The target is an Immunity protein 30 domain-containing protein from Pseudomonas.

Target sequence: MNDVIKEFDELCDMAIAAFGEELDISYEMSLLNILEFVKKHPGYKEDFIDKFKLILMSGNSPFEVVAFCMRELQWPEIKEFVISNMNPSEDPRSEALRSTLTAYDELWPDADLYSYYCMD

Starting minibinder sequence: MSNLEKRLINLRRQYGRMVTNFYETQKKVTGDPEELKRRMDKAYEIFDEMFFNEIIRLEKKLEEKRAQ

Predicted complex (target, then binder):
Amino acid sequence: MNDVIKEFDELCDMAIAAFGEELDISYEMSLLNILEFVKKHPGYKEDFIDKFKLILMSGNSPFEVVAFCMRELQWPEIKEFVISNMNPSEDPRSEALRSTLTAYDELWPDADLYSYYCMD
Amino acid sequence: MSNLEKRLINLRRQYGRMVTNFYETQKKVTGDPEELKRRMDKAYEIFDEMFFNEIIRLEKKLEEKRAQ
Repeated sequence: MNDVIKEFDELCDMAIAAFGEELDISYEMSLLNILEFVKKHPGYKEDFIDKFKLILMSGNSPFEVVAFCMRELQWPEIKEFVISNMNPSEDPRSEALRSTLTAYDELWPDADLYSYYCMD
Repeated sequence: MSNLEKRLINLRRQYGRMVTNFYETQKKVTGDPEELKRRMDKAYEIFDEMFFNEIIRLEKKLEEKRAQ
């Protein structure tokens, strides 16, 4: 396993632990650490896209990881994946996909949940 | 406010938004109240798995911390 990809997985494991309050760091800090790591490794973008798709579909990490990162990164590949996989009339799990899709709106409705994104 | 309290606020908001959004979508696709109820009963099982059980766990943790 590539060292960059291994570290990404470890950061996601830290977000899972922070989600359950098993670590000293806040959940928001754990999300920001993932975002900053992805930004530091632009050459791994396609690998990160594959990882984000797995998170959205498997639930191995909190789905907020993807929405938090995409609010800043605005990657069209993830937006297109979300749209292709939404089934809102039948699948309650589509609400996690909808949350990610809203990160692409001009005004993010969940911005007030995060200090990093809150304007006021 | 502690990290635990902040996480609980966030989880409760997301749970409420997801339940409300799904309910409003189901109202648009079915006019039958009994079918709506069946759909929401199934959805709650999924939302409980995603959120409510974790909310309950964290609430108990918070109570335990405050009792010490």

All structures described here, like all gains, losses and neutral effects, are computational estimates rather than measurements.

With L4Y+M18Y, the first step, predicted binding stays about where it was. Both mutations lie in the binder's first helix. Tyr4 loses the contact that Leu4 makes with target Glu21, while Tyr18 keeps the methionine's packing against target Phe63 and Glu95 and extends it to Ala96 and Ser99. Loss and gain may cancel. The starting design remains the reference, the best design so far, on which each variant is built.

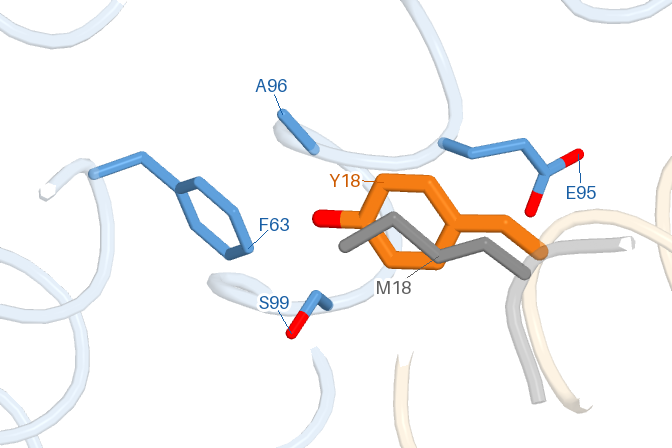
M18Y is shown with the old side chain in gray, the new one in orange, and target Phe63, Glu95, Ala96 and Ser99 in blue. Only one of the repeated predictions is pictured each time, with dashes for its possible hydrogen bonds; some don't hold up in repeat predictions, and the text doesn't count them.

The computation for R17N+E54M gives essentially unaltered binding. In the first helix, Asn17 gives up the arginine's salt bridge to target Asp110; in the second, Met54 rests against target Phe19 as the glutamate did. Some other contacts lapse, but binder Lys65 gains a salt bridge to target Glu21, which may compensate. Neither mutation is kept.

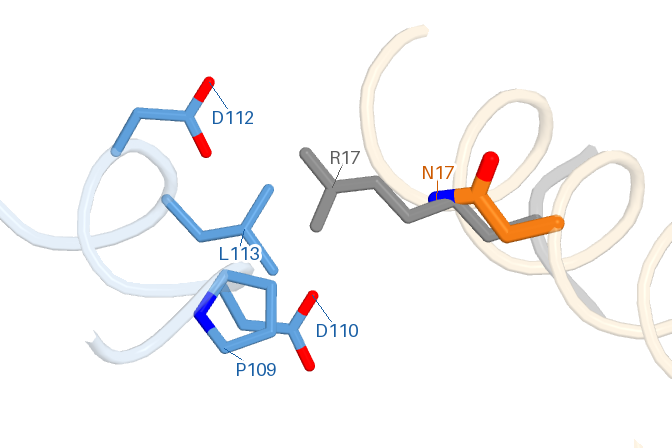
R17N is shown with target Pro109, Asp110, Asp112 and Leu113.

R7E+K61F is likely a setback. In the reference, binder Arg7 lies against target Phe19 and Tyr27 and pairs with Glu64, whereas binder Lys61, in the second helix, only grazes target Gly20 and Glu21. The variant cannot be placed reliably on the target. Repulsion between the new glutamate and target Glu64 is a plausible cause, though the phenylalanine may contribute.

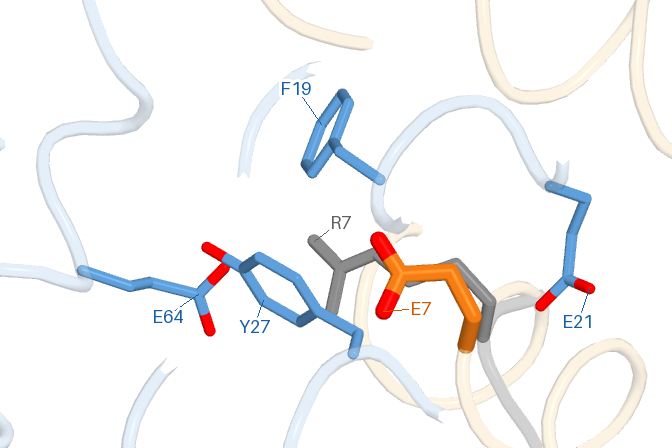
R7E is laid onto the reference pose, beside target Phe19, Glu21, Tyr27 and Glu64.

All told, the F22Y+F47P variant is predicted to bind more weakly. Binder Phe22 and Phe47, one from each helix, meet at target Pro92, and Phe47 also touches target Glu95. No dependable pose emerges for the variant. Proline removes an aromatic surface and may distort the second helix, but its effect cannot be separated from that of the added hydroxyl at position 22.

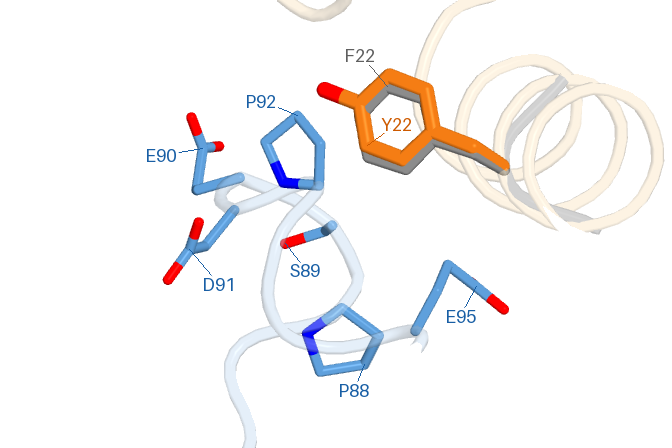
F22Y is superposed on the reference pose, with target Pro88, Ser89, Glu90, Asp91, Pro92 and Glu95.

Between N3E+R57K and the reference, the predicted advantage goes to the reference. There, Asn3 near the binder's amino terminus touches target Ser26, and Arg57 in the second helix donates a hydrogen bond to the backbone of target Gly20. The variant's placement is uncertain, so it is only an inference that a new negative charge sits poorly near target Glu21 and Asp24.

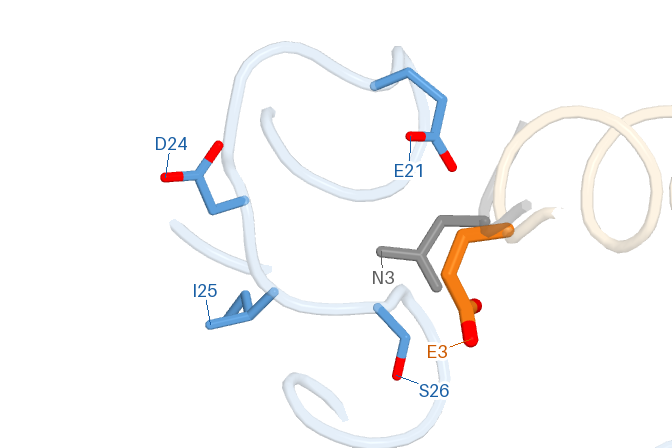
N3E is laid onto the reference pose, with target Glu21, Asp24, Ile25 and Ser26.

When L4H+R7D is introduced into the reference, predicted binding declines sharply. The mutations remove the leucine that touches target Glu21 and the arginine that engages target Phe19, Tyr27 and Glu64, and they leave no trustworthy pose. Aspartate is probably too short to cover the aromatic rings, and it brings a negative charge toward a carboxylate. The histidine's share is unknown.

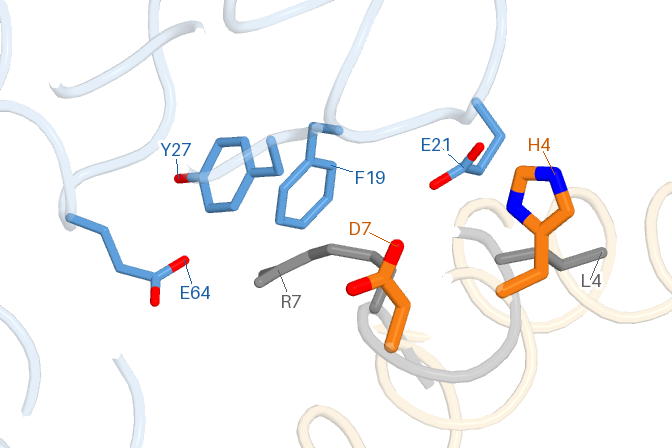
R7D and L4H are superposed on the reference pose, with target Phe19, Glu21, Tyr27 and Glu64.

In the case of Q14Y+A43Y, modelled binding gets worse. In the reference, binder Gln14 hydrogen-bonds to target Glu64 and lies against Leu113, while binder Ala43, in the second helix, sits on target Pro92. The tyrosines' contacts cannot be assigned with confidence. Loss of the polar contact and crowding where only a methyl group stood are both possible explanations.

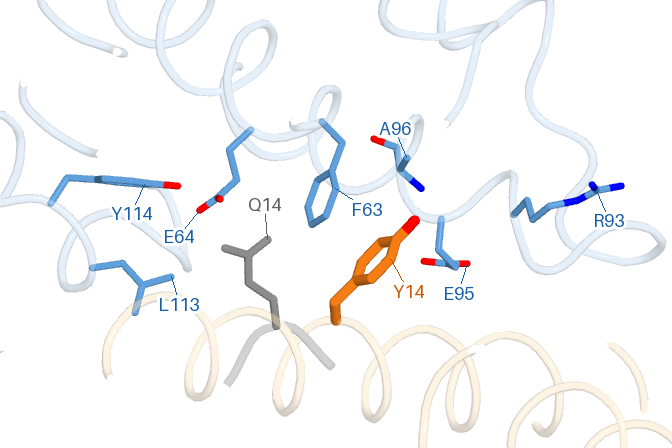
Q14Y is shown among target Phe63, Glu64, Arg93, Glu95, Ala96, Leu113 and Tyr114.

Weaker binding is computed for R17L+N21S. These first-helix positions supply a salt bridge to target Asp110 and a hydrogen bond to target Glu95, respectively. Leucine cannot pair with a carboxylate, and serine may fall short of the asparagine's partner, although the variant's pose is too uncertain to confirm this reading.

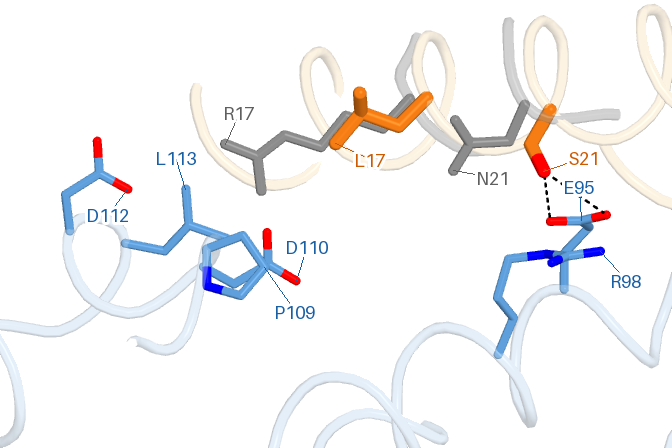
N21S and R17L appear with target Glu95, Arg98, Pro109, Asp110, Asp112 and Leu113.

N3R+R7M is likely neutral. Binder Arg3 still touches target Ser26, and Met7 preserves the packing against target Phe19 and Tyr27 without the salt bridge to Glu64. Elsewhere, binder Arg13 gains a salt bridge to target Asp110. The result suggests that a long, flexible side chain can stand in for arginine at position 7, at least in this pairing. The reference is unchanged.

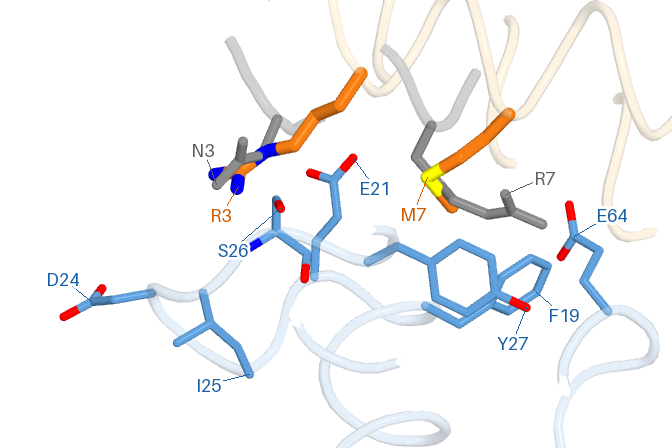
R7M and N3R appear with target Phe19, Glu21, Asp24, Ile25, Ser26, Tyr27 and Glu64.

Overall, the R7L+A43F variant is expected to bind far more weakly, and its position on the target is unresolved. Branched leucine may fit target Phe19 and Tyr27 less well than arginine or methionine, and it cannot pair with Glu64. This is also another decline with an aromatic ring in place of binder Ala43, which hints at limited room against target Pro92.

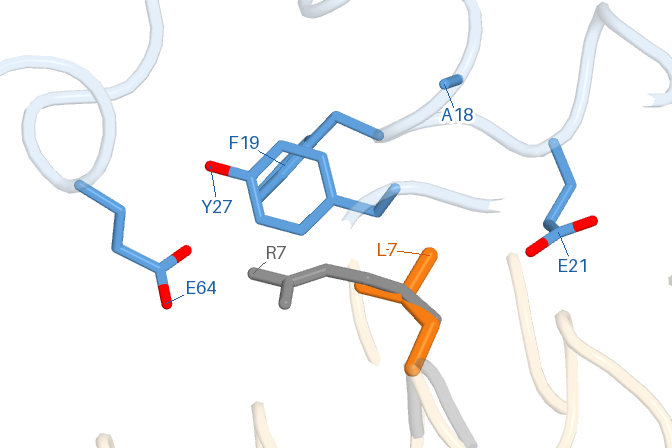
R7L is laid onto the reference pose, with target Ala18, Phe19, Glu21, Tyr27 and Glu64.

Set against the reference, R17L+V29T is at a predicted disadvantage. The arginine that pairs with target Asp110 is again removed, while Val29, late in the first helix, has only a marginal contact with target Ser89 to lose. No reliable pose is obtained. Because the Asn17 variant tolerates losing the same salt bridge, the cost may lie in placing leucine beside an acidic patch, or in the accompanying mutation.

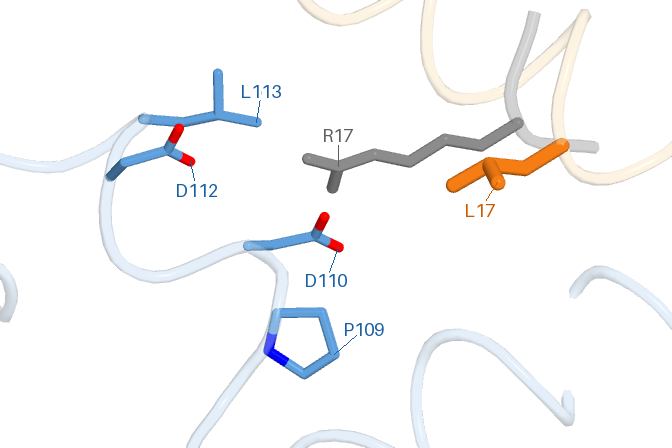
R17L is shown with target Pro109, Asp110, Asp112 and Leu113.

On introduction of N3W+I46Y, predicted binding holds steady. Binder Trp3 reaches target Glu21 as well as Ser26, and Tyr46 in the second helix covers target Pro92 and Arg93 as isoleucine did. However, the salt bridge from binder Glu49 to target Arg93 disappears, as does the hydrogen bond from binder Arg57 to target Gly20. The added bulk seems to be accommodated without net benefit.

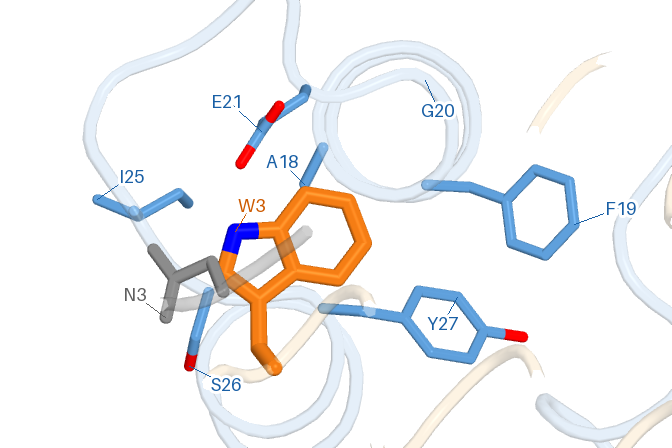
N3W is shown with target Ala18, Phe19, Gly20, Glu21, Ile25, Ser26 and Tyr27.

As for N3T+R57Y, computed binding remains much the same. Binder Thr3 no longer holds a contact with target Ser26, and Tyr57 merely brushes target Gly20 and Glu21, without the arginine's hydrogen bond to the backbone. Neither original contact appears essential, and the starting design is still the reference.

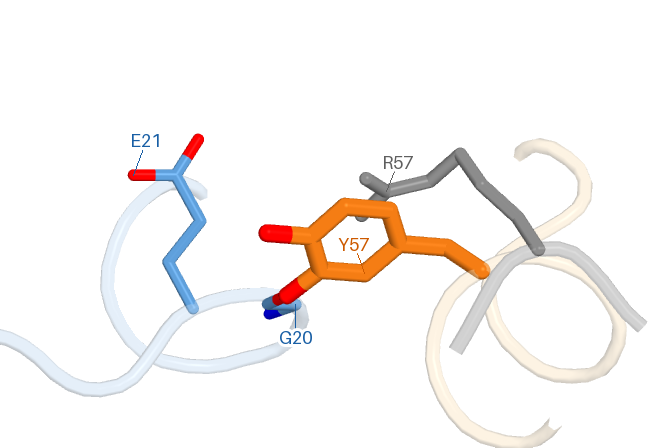
R57Y is shown beside target Gly20 and Glu21.

The computation for K42Y+R57L gives tighter binding. Both sites are in the second helix. Lys42 has no persistent partner, whereas Tyr42 lies against target Pro92; Leu57 gives up the hydrogen bond to target Gly20 and makes no lasting contact. Aromatic rings pack well on proline, so the tyrosine is the more plausible source, but the mutations are not tested apart and other contacts shift, including a new salt bridge from binder Arg13 to target Asp110. This variant becomes the reference.

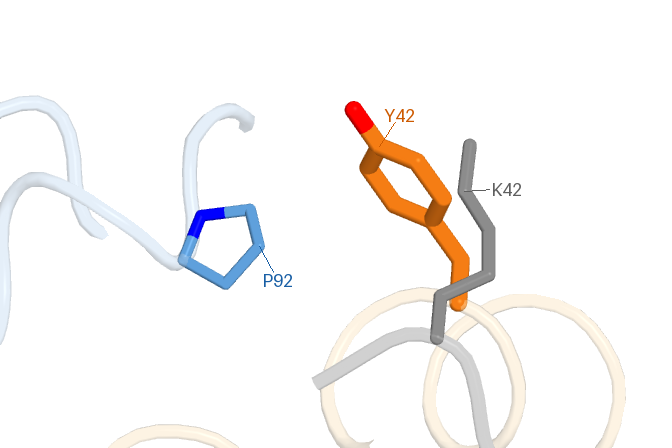
K42Y is shown with target Pro92.

L58Q+K61Q is likely to make little difference. In the new reference, binder Leu58 rests on target Gly20, and binder Lys61 hydrogen-bonds to that residue's backbone. Gln58 only skims target Phe19, and Gln61 has no stable partner. Contacts along the first helix are both gained and lost, so the interface seems able to absorb changes at this end of the second helix. The mutations are not retained.

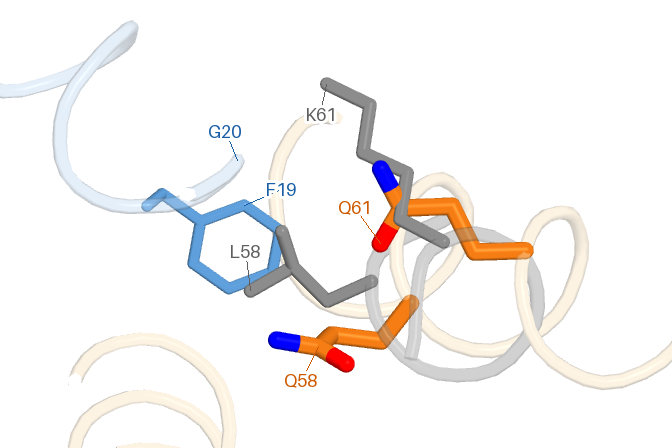
K61Q and L58Q appear with target Phe19 and Gly20, with the previous binder laid onto the new pose.

All told, the N10W+M18F variant is predicted to bind far more strongly. Binder Asn10 hydrogen-bonds to target Glu64 and touches Leu113; Trp10 trades that bond for packing across target Phe19, Phe63, Glu64 and Leu113. Two turns along the first helix, Phe18 keeps the methionine's contacts with target Glu95 and Ala96 and adds Phe63 and Ser99. Binder Asn3 also gains hydrogen bonds to the target backbone at Glu21 and Tyr27.

The rings probably bury the nonpolar surface around target Phe63 more completely. Tyr18 makes similar contacts in the first step without a net gain, which points tentatively to the tryptophan, though neither mutation is isolated. Both are carried forward.

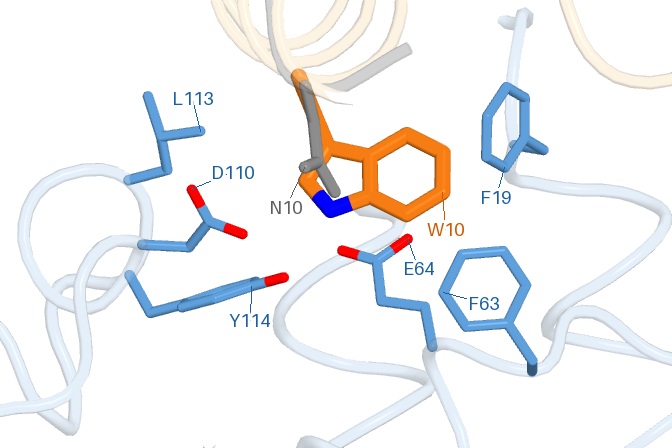
N10W is shown among target Phe19, Phe63, Glu64, Asp110, Leu113 and Tyr114.

Between L11V+F47V and this updated reference, the reference holds a large predicted advantage. Binder Leu11 contacts target Phe19 and binder Phe47 contacts target Pro92, and neither valine maintains the interaction. Valine is shorter and, being beta-branched, less suited to a helix, so the pair probably loosens the packing at two separate parts of the interface.

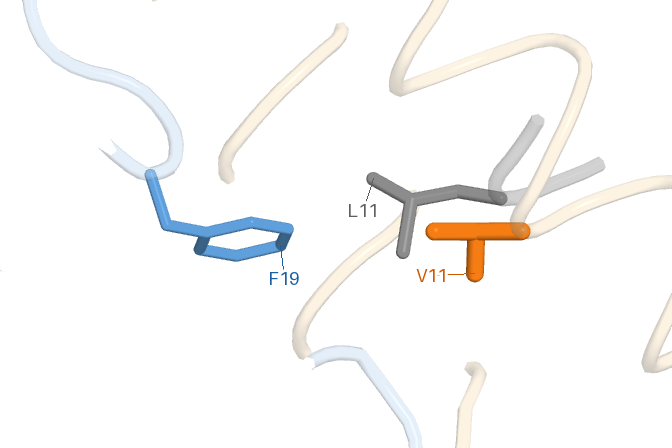
L11V is shown with target Phe19.

When F51L+F52G is introduced, predicted binding improves. In the second helix, Leu51 loses the phenylalanine's contact with target Phe63, and position 52 has no regular target contact before or after. Nearby, binder Phe47 and Met50 gain contacts with target Glu95 and Arg93, respectively, while binder Asn21 loses its hydrogen bond to target Glu95. The helix may settle differently, but the contacts do not clearly explain the gain. Both mutations enter the reference.

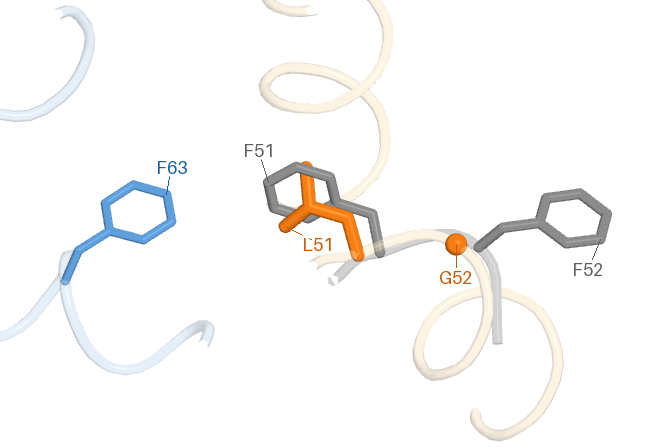
F51L and F52G are shown with target Phe63.

With R7P+E54R, modelled binding gets worse. Binder Pro7 still touches target Phe19 but loses Tyr27 and the salt bridge to Glu64. Binder Arg54 replaces the glutamate's packing on target Phe19 with a hydrogen bond to the backbone of target Asn60. Proline may also disturb the start of the first helix, consistent with the loss of a backbone hydrogen bond from binder Leu4 to target Glu22. The variant is set aside.

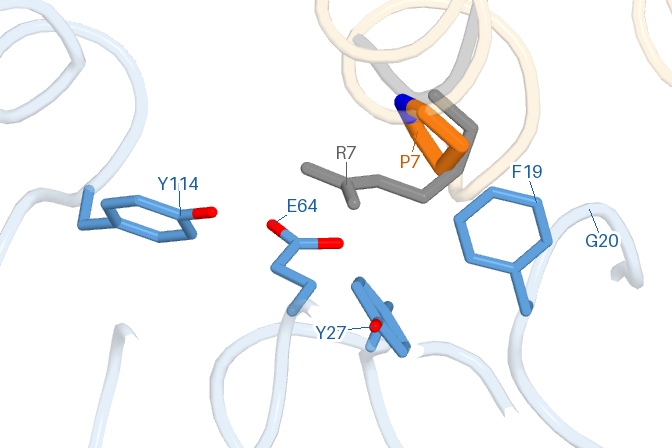
R7P is shown with target Phe19, Gly20, Tyr27, Glu64 and Tyr114.

The best design overall carries N10W+M18F+K42Y+F51L+F52G+R57L. It is predicted to bind far better than the starting design, and its interface is modelled with confidence.

Final sequence: MSNLEKRLIWLRRQYGRFVTNFYETQKKVTGDPEELKRRMDYAYEIFDEMLGNEIILLEKKLEEKRAQ

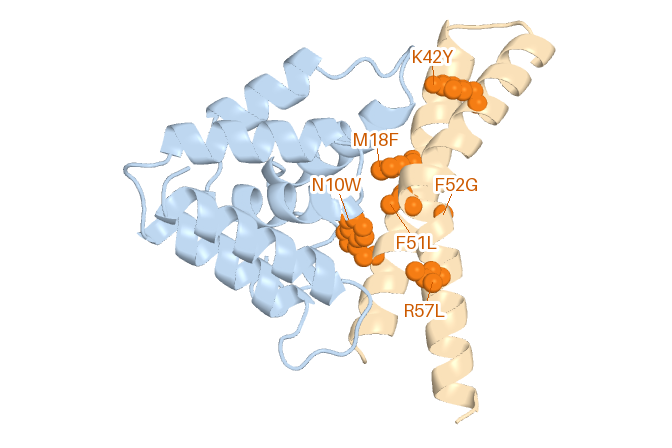
The final complex is shown with the target in pale blue, the binder in pale orange, and side chains that differ from the start as orange spheres.

The predictions favor a binder that covers two nonpolar regions of this target. At target Phe19, Phe63 and Leu113 and the adjoining Ala96, they favor large aromatic side chains, Trp10 and Phe18, supported by binder Leu11. Around target Pro92 they favor an enclosure of binder Phe22, Tyr42, Ile46 and Phe47, with a small residue at position 43. Binder position 7 appears to need a long side chain lying across target Phe19 and Tyr27, and arginine there also pairs with Glu64. Binder Arg13 and Arg17 complement target Asp110 and Asp112, although the salt bridge from position 17 can be spared in at least one context. Binder positions 3 and 57 accept several kinds of side chain, and positions 51 and 52 need not be aromatic.

The predictions disfavor variants with an acidic residue at binder position 3 or 7, leucine at 7 or 17, an aromatic ring at 43, proline within either helix, or valine at both 11 and 47. Since every step changes two residues, each of these single-position preferences remains an inference.